The target was an XRE family transcriptional regulator from Eubacteriales.

Target sequence: MELRNPIEKQPDDPEKKGNNGMTEKVSTQELWGKLFKANAVEDYLDAAGDCQLPEFTEYIKALCSEKGENAENVIRRGNIESSYGHRLFKGTRKPSRDTVLKLAFGLEMDSDGAQQLLKVARVTALHPRVKRDAVIAYCLYHHKSFTEVQQLLYDNNLPTIGEKT

Starting minibinder sequence: SEEEAKELVKKINKEIEDLVKNKSKMNEHEMLERLVYILDLIMEEGPKLLTKVQFKMAFMKFQTALDKVKEEIERQKQ

Here is the predicted structure of the unmutated complex.
Amino acid sequence: MELRNPIEKQPDDPEKKGNNGMTEKVSTQELWGKLFKANAVEDYLDAAGDCQLPEFTEYIKALCSEKGENAENVIRRGNIESSYGHRLFKGTRKPSRDTVLKLAFGLEMDSDGAQQLLKVARVTALHPRVKRDAVIAYCLYHHKSFTEVQQLLYDNNLPTIGEKT
Amino acid sequence: SEEEAKELVKKINKEIEDLVKNKSKMNEHEMLERLVYILDLIMEEGPKLLTKVQFKMAFMKFQTALDKVKEEIERQKQ
């Protein structure tokens, strides 16, 4: 007659509970917890989607301040009409998507920066499967000037930026 | 003060830039330690020194850096 010992469930987990003998070191799991907790609380407290994003005018002014740029250089590089450009920096109206794209080139942004600018402006992001948007994103990625993106769009029979100004 | 705010913004931006530039040379734990350090700078010093806009901008950059770290961690698992 043979009896099997009921096992087992021995919690011989190689768990780190003190196996390293150290409690001072923050675990990878704890680091993830900190990152997600802070992000979740911020979202909950702000409840409205707009609370997480800065106001567009304050955002572009702050970008200029961080970069040590003045608004006139940004306006000129983006081929924005001077009077209208200064009004954008004063915040009187919501910019069109193409105006935001001009600002992205004026600020000498890469494609990541331009996508954030579009998001803050609450206009449609650049979508890689839309040919016009792909050309624009390519130009931002490769640090092309506003003149260069306009030429590339024109050469590909695509609407240039600001065509209906 | 405005000068202290500018220095904090520069420090946060530099830490983010260094992390994103060097993430391929780090393991998951190291990348997360850098992110937590950046988050602590923003959350502990930001309310004292930054305007509301500066704080939101710093947090947006942090969120972008977090996304890039997640992508890098996934890449390293292959």

Every structure and binding outcome here was predicted, and none was measured.

The first variant carried Met60→Leu and Lys61→Arg in the binder's third helix. Met60 had packed against target Leu53, Pro54, Tyr59, Gln116 and Val120, while Lys61 had formed a salt bridge with target Glu66. When both mutations were applied, predicted binding went up, and the variant became the current lead. Leu60 touched only target Tyr59 and Gln116, and Arg61 kept the bridge. The shorter, less flexible leucine may have fitted more easily, or arginine may have paired better with the glutamate.

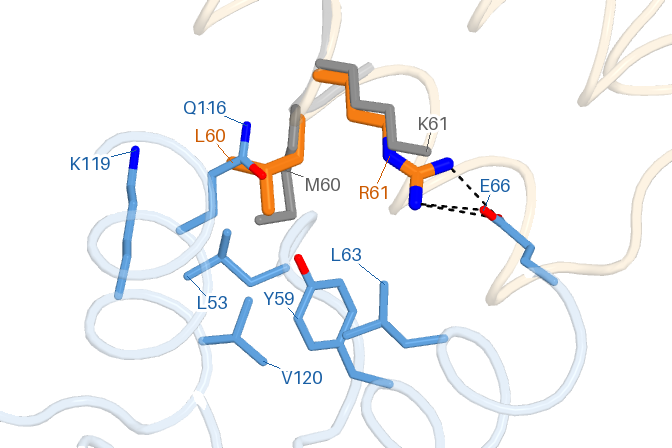
Met60→Leu and Lys61→Arg near target Tyr59, Glu66 and Gln116, with old side chains gray, new ones orange and target residues blue. The close-ups each come from a single predicted structure, whose polar contacts are dashed; a bond that most other predictions lack is treated as absent in the text.

Glu28→Met, in the second helix, was paired with Lys56→Leu, in the third. Glu28 had touched target Thr28 and hydrogen-bonded to Trp32. Lys56 had hydrogen-bonded to the backbone of target Cys51 and lain along Gln52, Leu53 and Pro54. Following these mutations, the binder was predicted to bind far less tightly than the current lead. Both hydrogen bonds disappeared, and binder Leu60 lost target Tyr59. The new hydrophobic side chains kept some packing, which probably could not replace the polar bonds.

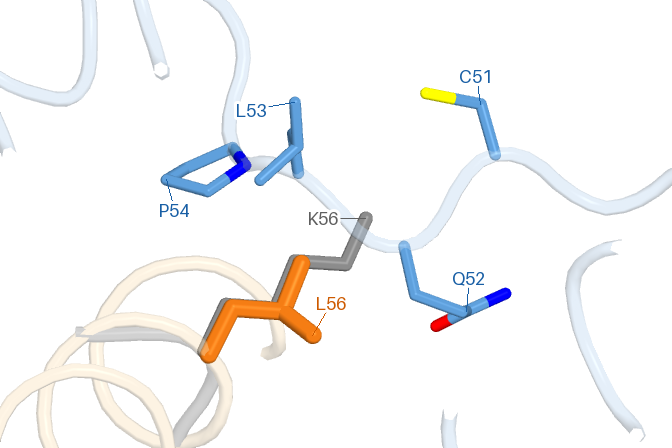
Lys56→Leu beside target Cys51, Gln52, Leu53 and Pro54.

Glu28→Ser changed the same partner of target Thr28 and Trp32, while Phe59→Glu replaced a third-helix ring that had rested on target Glu42. The predicted outcome was a loss of binding. Neither new residue held a stable contact, and binder Thr64 lost target Asp112. Serine was probably too short to reach, and glutamate may have been repelled by target Glu42.

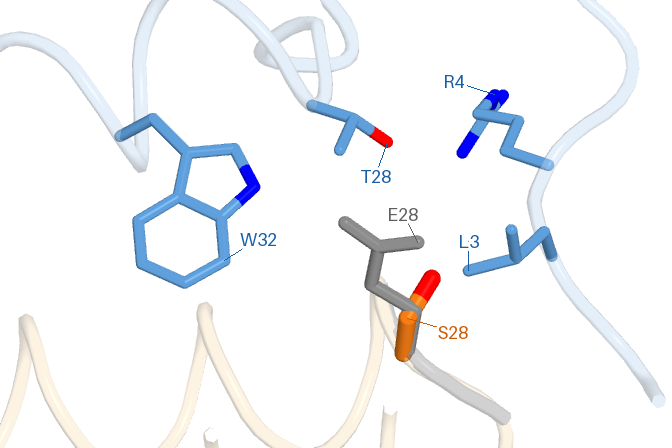
Glu28→Ser near target Thr28 and Trp32.

Lys56→Arg and Phe59→Ile were examined together, replacing the binder's hydrogen-bond donor to target Cys51 and its ring against target Glu42. Modelled binding was diminished. Ile59 still touched the glutamate, but Arg56 lay against target Cys51, Gln52 and Pro54 without the backbone bond. Keeping the positive charge was apparently not enough, even with extra packing from the binder's second helix.

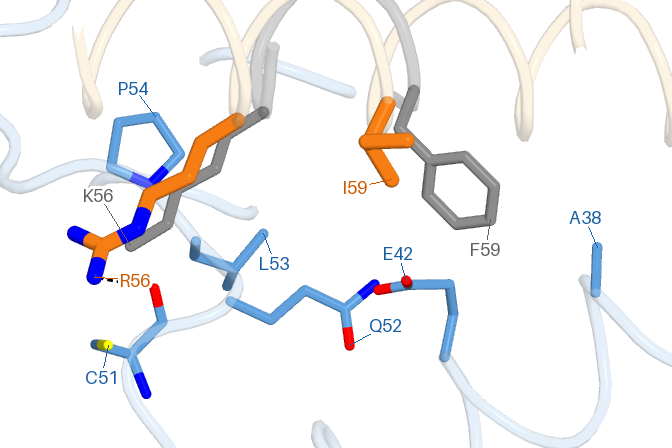
Lys56→Arg and Phe59→Ile with target Glu42, Cys51, Gln52 and Pro54.

Phe59→His and Phe62→Val replaced two third-helix rings, which had touched target Glu42 and Leu35 respectively. With these applied, predicted binding went down sharply. The binder shifted on the target, His59 met target Cys51, and Val62 made no lasting contact. Binder Leu35 also lost target Leu35, and binder Lys56 lost its backbone bond. Valine may have been too small to support the hydrophobic patch, though either mutation could have caused the shift.

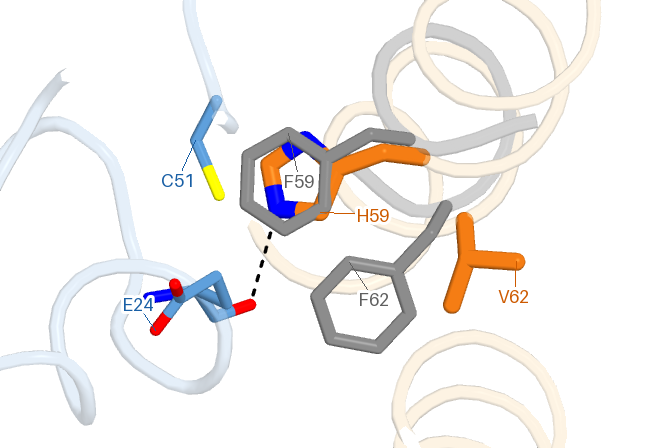
Phe59→His and Phe62→Val with target Glu24 and Cys51, the old binder overlaid on the new pose.

Val53→Ile and Leu66→Gln both lay in the third helix. Val53 had packed against target Glu58, whereas Leu66 had only grazed target Trp32, Leu35 and Asn39. Following these mutations, the binder was expected to bind more tightly, and it became the current lead. Ile53 reached target Pro54 as well as Glu58, Gln66 hydrogen-bonded to target Asn39, and binder Asn13 gained a hydrogen bond to target Glu66. Both the added hydrophobic reach and the amide pairing plausibly helped.

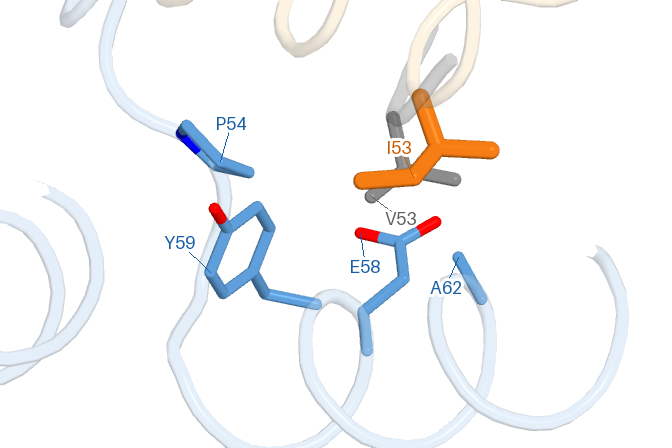
Val53→Ile among target Pro54, Glu58, Tyr59 and Ala62.

Tyr37→Val altered a second-helix residue with no stable target contact, and Leu60→Phe altered the residue against target Tyr59 and Gln116. The computed outcome was a large loss of binding. Val37 stayed out of contact, while Phe60 added target Leu53, Pro54, Lys119 and Val120. However, binder Thr64 lost its hydrogen bond to target Gln116 and its contact with Asp112, and binder Lys56 lost target Gln52. The bulky ring probably gained its contacts at its neighbours' expense.

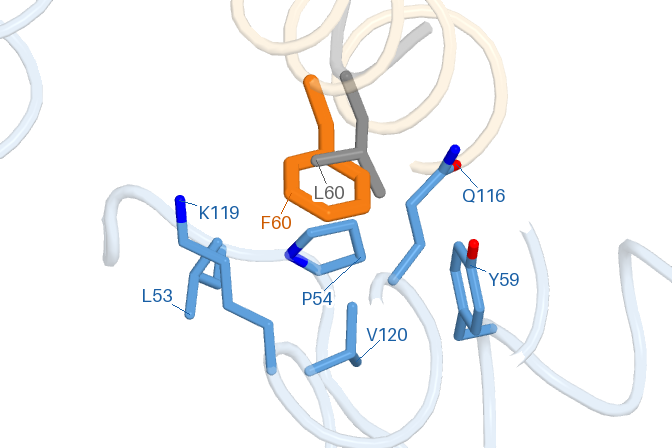
Leu60→Phe among target Leu53, Pro54, Tyr59, Gln116, Lys119 and Val120.

Another variant combined Glu15→Arg and Met57→Trp. Glu15, in the first helix, had no regular target partner, while Met57, in the third, had nestled against target Tyr59, Ala62 and Leu63. Predicted binding was greatly diminished. The binder could not be placed reliably, so its new contacts were unknown. A rigid indole may have been too large for the space that methionine occupied.

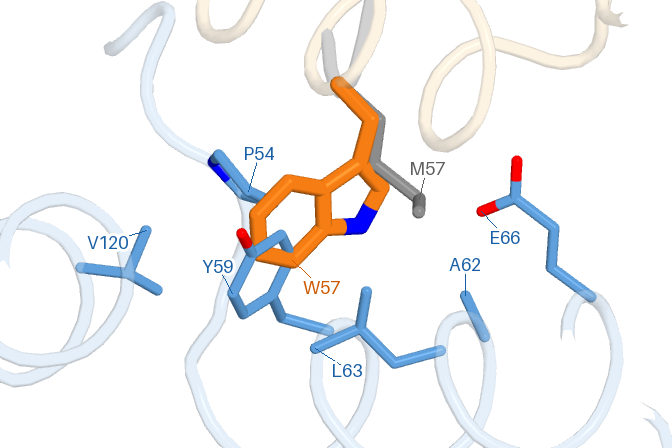
Met57→Trp overlaid on the earlier pose, near target Tyr59, Ala62 and Leu63.

Ile53→Arg and Met57→Ile changed adjacent helical turns that had covered target Pro54, Glu58, Tyr59, Ala62 and Leu63. When they were applied, predicted binding fell steeply, and no dependable binding mode emerged. Arginine might have paired with target Glu58, but it also put a charge where hydrophobic packing had been. Isoleucine, which branches near the backbone, may have lacked methionine's reach and flexibility.

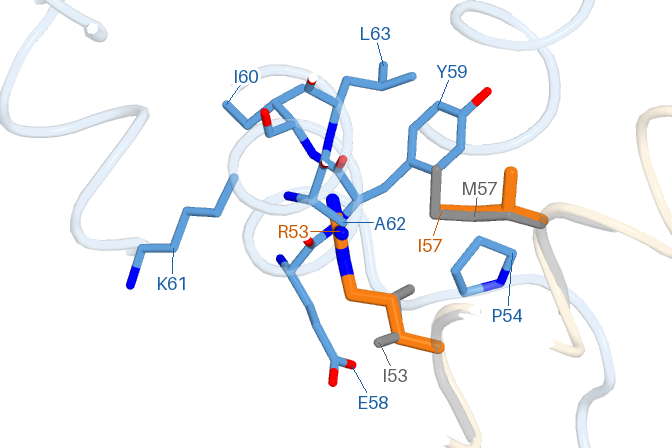
Ile53→Arg and Met57→Ile overlaid on the earlier pose, near target Pro54, Glu58, Tyr59 and Leu63.

Lys23→Leu, at a first-helix position without steady target contact, came with Phe59→Lys, at the ring lying on target Glu42. Following these mutations, the binder was predicted to bind more tightly, and it became the current lead. Leu23 remained off the interface. Lys59 kept the packing, formed a salt bridge with target Glu42 and hydrogen-bonded to target Gln52, although binder Asn13 lost its bond to target Glu66. Complementary charge at binder position 59 was the likelier source of the gain.

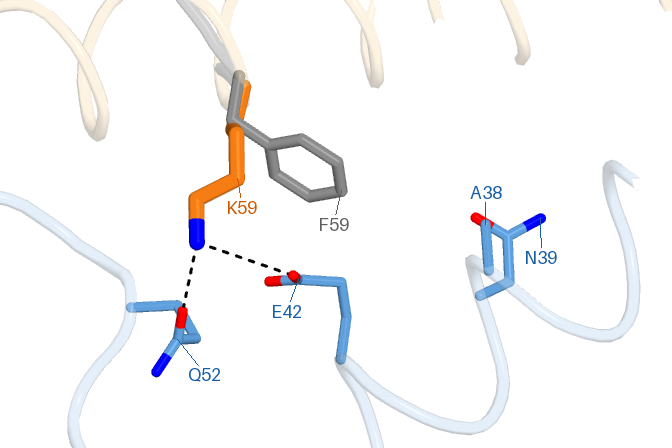
Phe59→Lys with target Ala38, Asn39, Glu42 and Gln52.

Glu45→Lys was combined with Thr64→Gln. Glu45, in the second helix, had made no lasting contact, while Thr64, in the third, had touched target Asp112 and hydrogen-bonded to Gln116. The outcome was a large loss of predicted binding. Lys45 found no partner, and Gln64 bonded to the backbone of target Asp112 instead. Binder Leu60 lost target Tyr59, and binder Phe62 lost target Leu35, suggesting that the longer glutamine nudged the helix out of place.

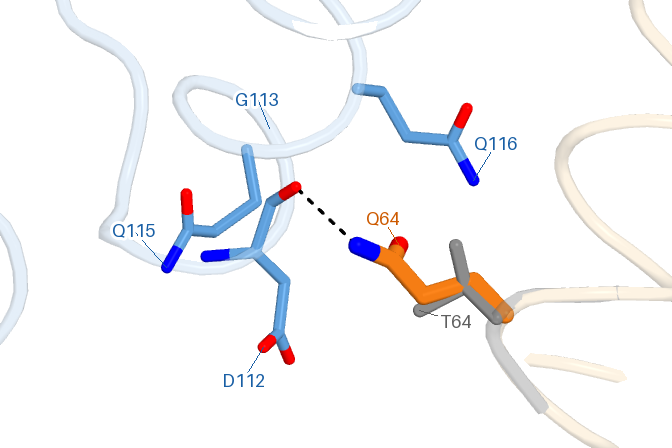
Thr64→Gln beside target Asp112, Gly113, Gln115 and Gln116.

Lys11→Ala and Ile53→Thr were examined together. Lys11, in the first helix, had no stable target contact, and Ile53 had rested on target Pro54 and Glu58. Computed binding was greatly diminished, and the complex could not be modelled with confidence. Threonine resembles the original valine in shape, so its polar hydroxyl was a plausible cause, though no contacts were available to confirm this.

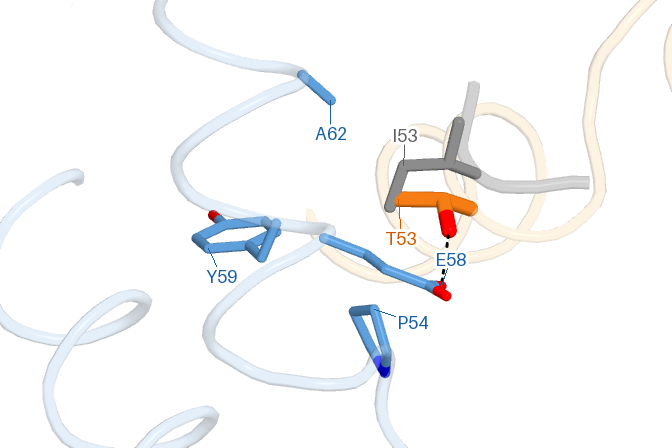
Ile53→Thr near target Pro54, Glu58, Tyr59 and Ala62.

Thr64→His and Gln66→Tyr put rings in place of the binder's hydrogen-bond partners for target Gln116 and Asn39. With both applied, predicted binding went down. His64 bonded to target Asp112 instead, and Tyr66 lay against target Trp32, Leu35 and Asn39 without a hydrogen bond. Binder Lys56, Lys59 and Phe62 each lost some packing, so the larger side chains may have disturbed the fit along the helix.

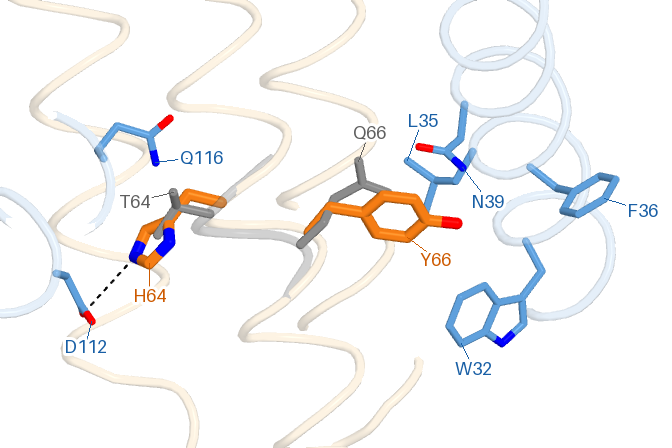
Thr64→His and Gln66→Tyr with target Trp32, Leu35, Asn39, Asp112 and Gln116.

Asn13→Gln changed a first-helix residue that only brushed target Glu66, and Lys59→Leu changed the partner of target Glu42 and Gln52. Following these mutations, the binder was expected to bind less tightly. Gln13 remained marginal, Leu59 hardly reached either target residue, and binder Phe62 lost target Leu35. Removal of the salt bridge and hydrogen bond was the simplest explanation.

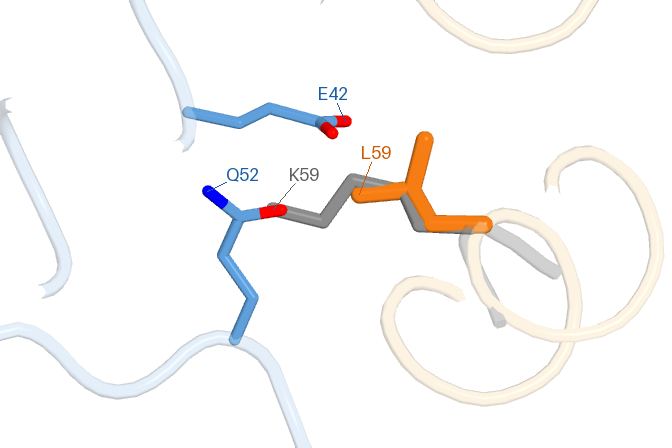
Lys59→Leu near target Glu42 and Gln52.

Lys11→Phe, at a position off the interface, was paired with Met57→Phe, at the residue packed against target Tyr59, Ala62 and Leu63. The predicted outcome was a large loss of binding, with no trustworthy placement of the binder. Tryptophan and isoleucine at binder position 57 had ended the same way alongside different mutations, which suggested that this site needed methionine's slender, flexible chain.

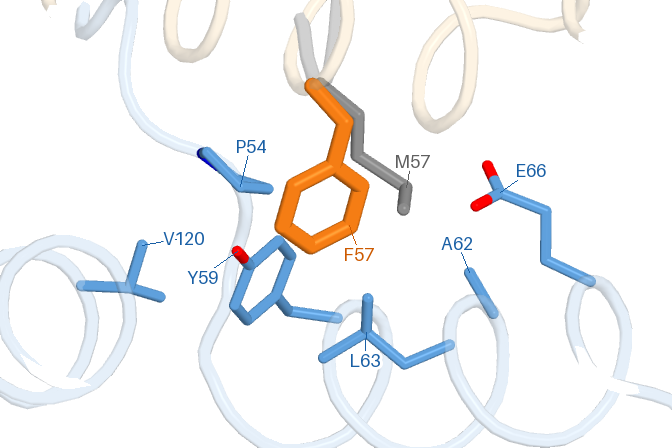
Met57→Phe overlaid on the earlier pose, near target Tyr59, Ala62 and Leu63.

Lys11→Tyr and Tyr37→Phe were examined at two binder positions that had no steady hold on the target. Predicted binding was essentially unaffected, and the current lead was kept. Tyr11 stayed out of contact, while Phe37 touched target Pro11, apparently to little effect. This tolerance at binder position 11 hinted that the earlier losses involving it came from the accompanying mutations.

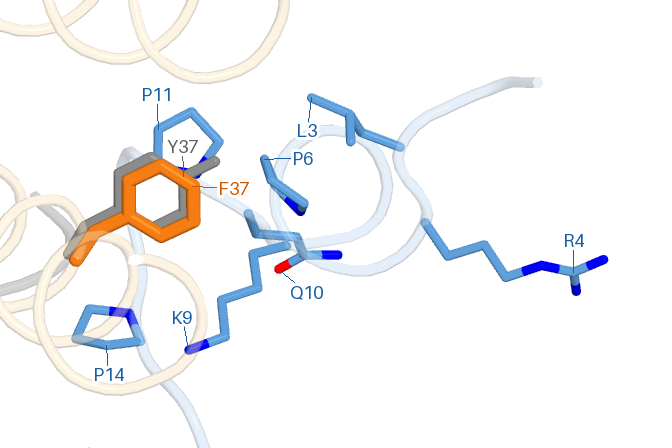
Tyr37→Phe near target Lys9, Gln10 and Pro11.

Leu32→Met, in the second helix, came with Lys68→Glu, in the third. Leu32 had packed against target Leu31 and Trp32, and Lys68 had formed a salt bridge with target Asp112. When both were applied, predicted binding dropped sharply. Met32 kept the leucine's contacts and added target Leu35, but Glu68 put a negative charge beside target Asp112. Binder Lys56 lost its backbone bond, and binder Leu60 lost target Tyr59. Charge repulsion was probably the main cause.

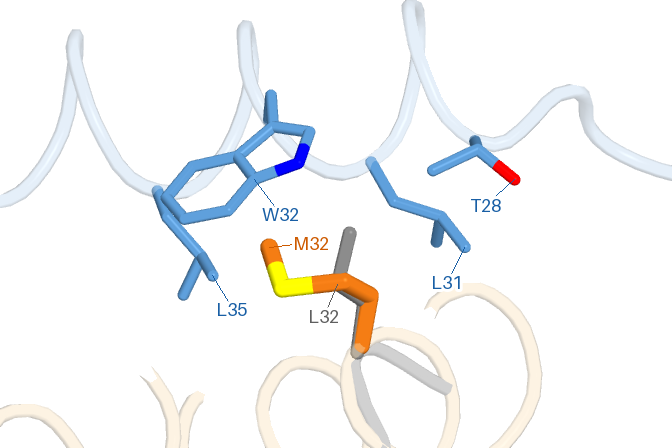
Leu32→Met among target Thr28, Leu31, Trp32 and Leu35.

The best design overall carried Lys23→Leu, Val53→Ile, Phe59→Lys, Met60→Leu, Lys61→Arg and Leu66→Gln. It was predicted to bind far better than the starting design, with a confidently modelled interface.

Final sequence: SEEEAKELVKKINKEIEDLVKNLSKMNEHEMLERLVYILDLIMEEGPKLLTKIQFKMAKLRFQTAQDKVKEEIERQKQ

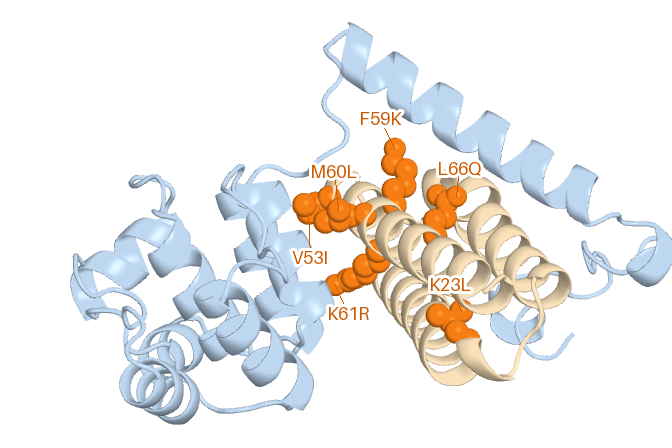
The final complex, with the target pale blue, the binder pale orange and the side chains that differ from the start as orange spheres.

The predictions favored a binder whose second and third helices covered two largely hydrophobic areas. Binder Leu32, Leu35, Val36, Phe62, Lys70 and Ile73 covered target Leu31, Trp32 and Leu35. Around target Pro54 and Tyr59, the preferred binder residues were a branched hydrophobic isoleucine at 53, a flexible methionine at 57 and a compact leucine at 60.

Around these areas, the predictions favored positive charges at binder positions 59, 61 and 68, facing target Glu42, Glu66 and Asp112, while binder Asp40 paired with target Lys34. They also favored keeping the hydrogen bonds from binder Glu28, His29, Lys56, Thr64 and Gln66 to target Trp32, Thr28, the Cys51 backbone, Gln116 and Asn39, respectively.

Because mutations came in pairs, each single-position preference remained an inference. On the binder, the predictions argued against aromatic rings at 57 or 60, polar residues at 53, larger residues at 64, a small residue at 62, acids at 59 or 68, and extra packing gained at the cost of an existing hydrogen bond.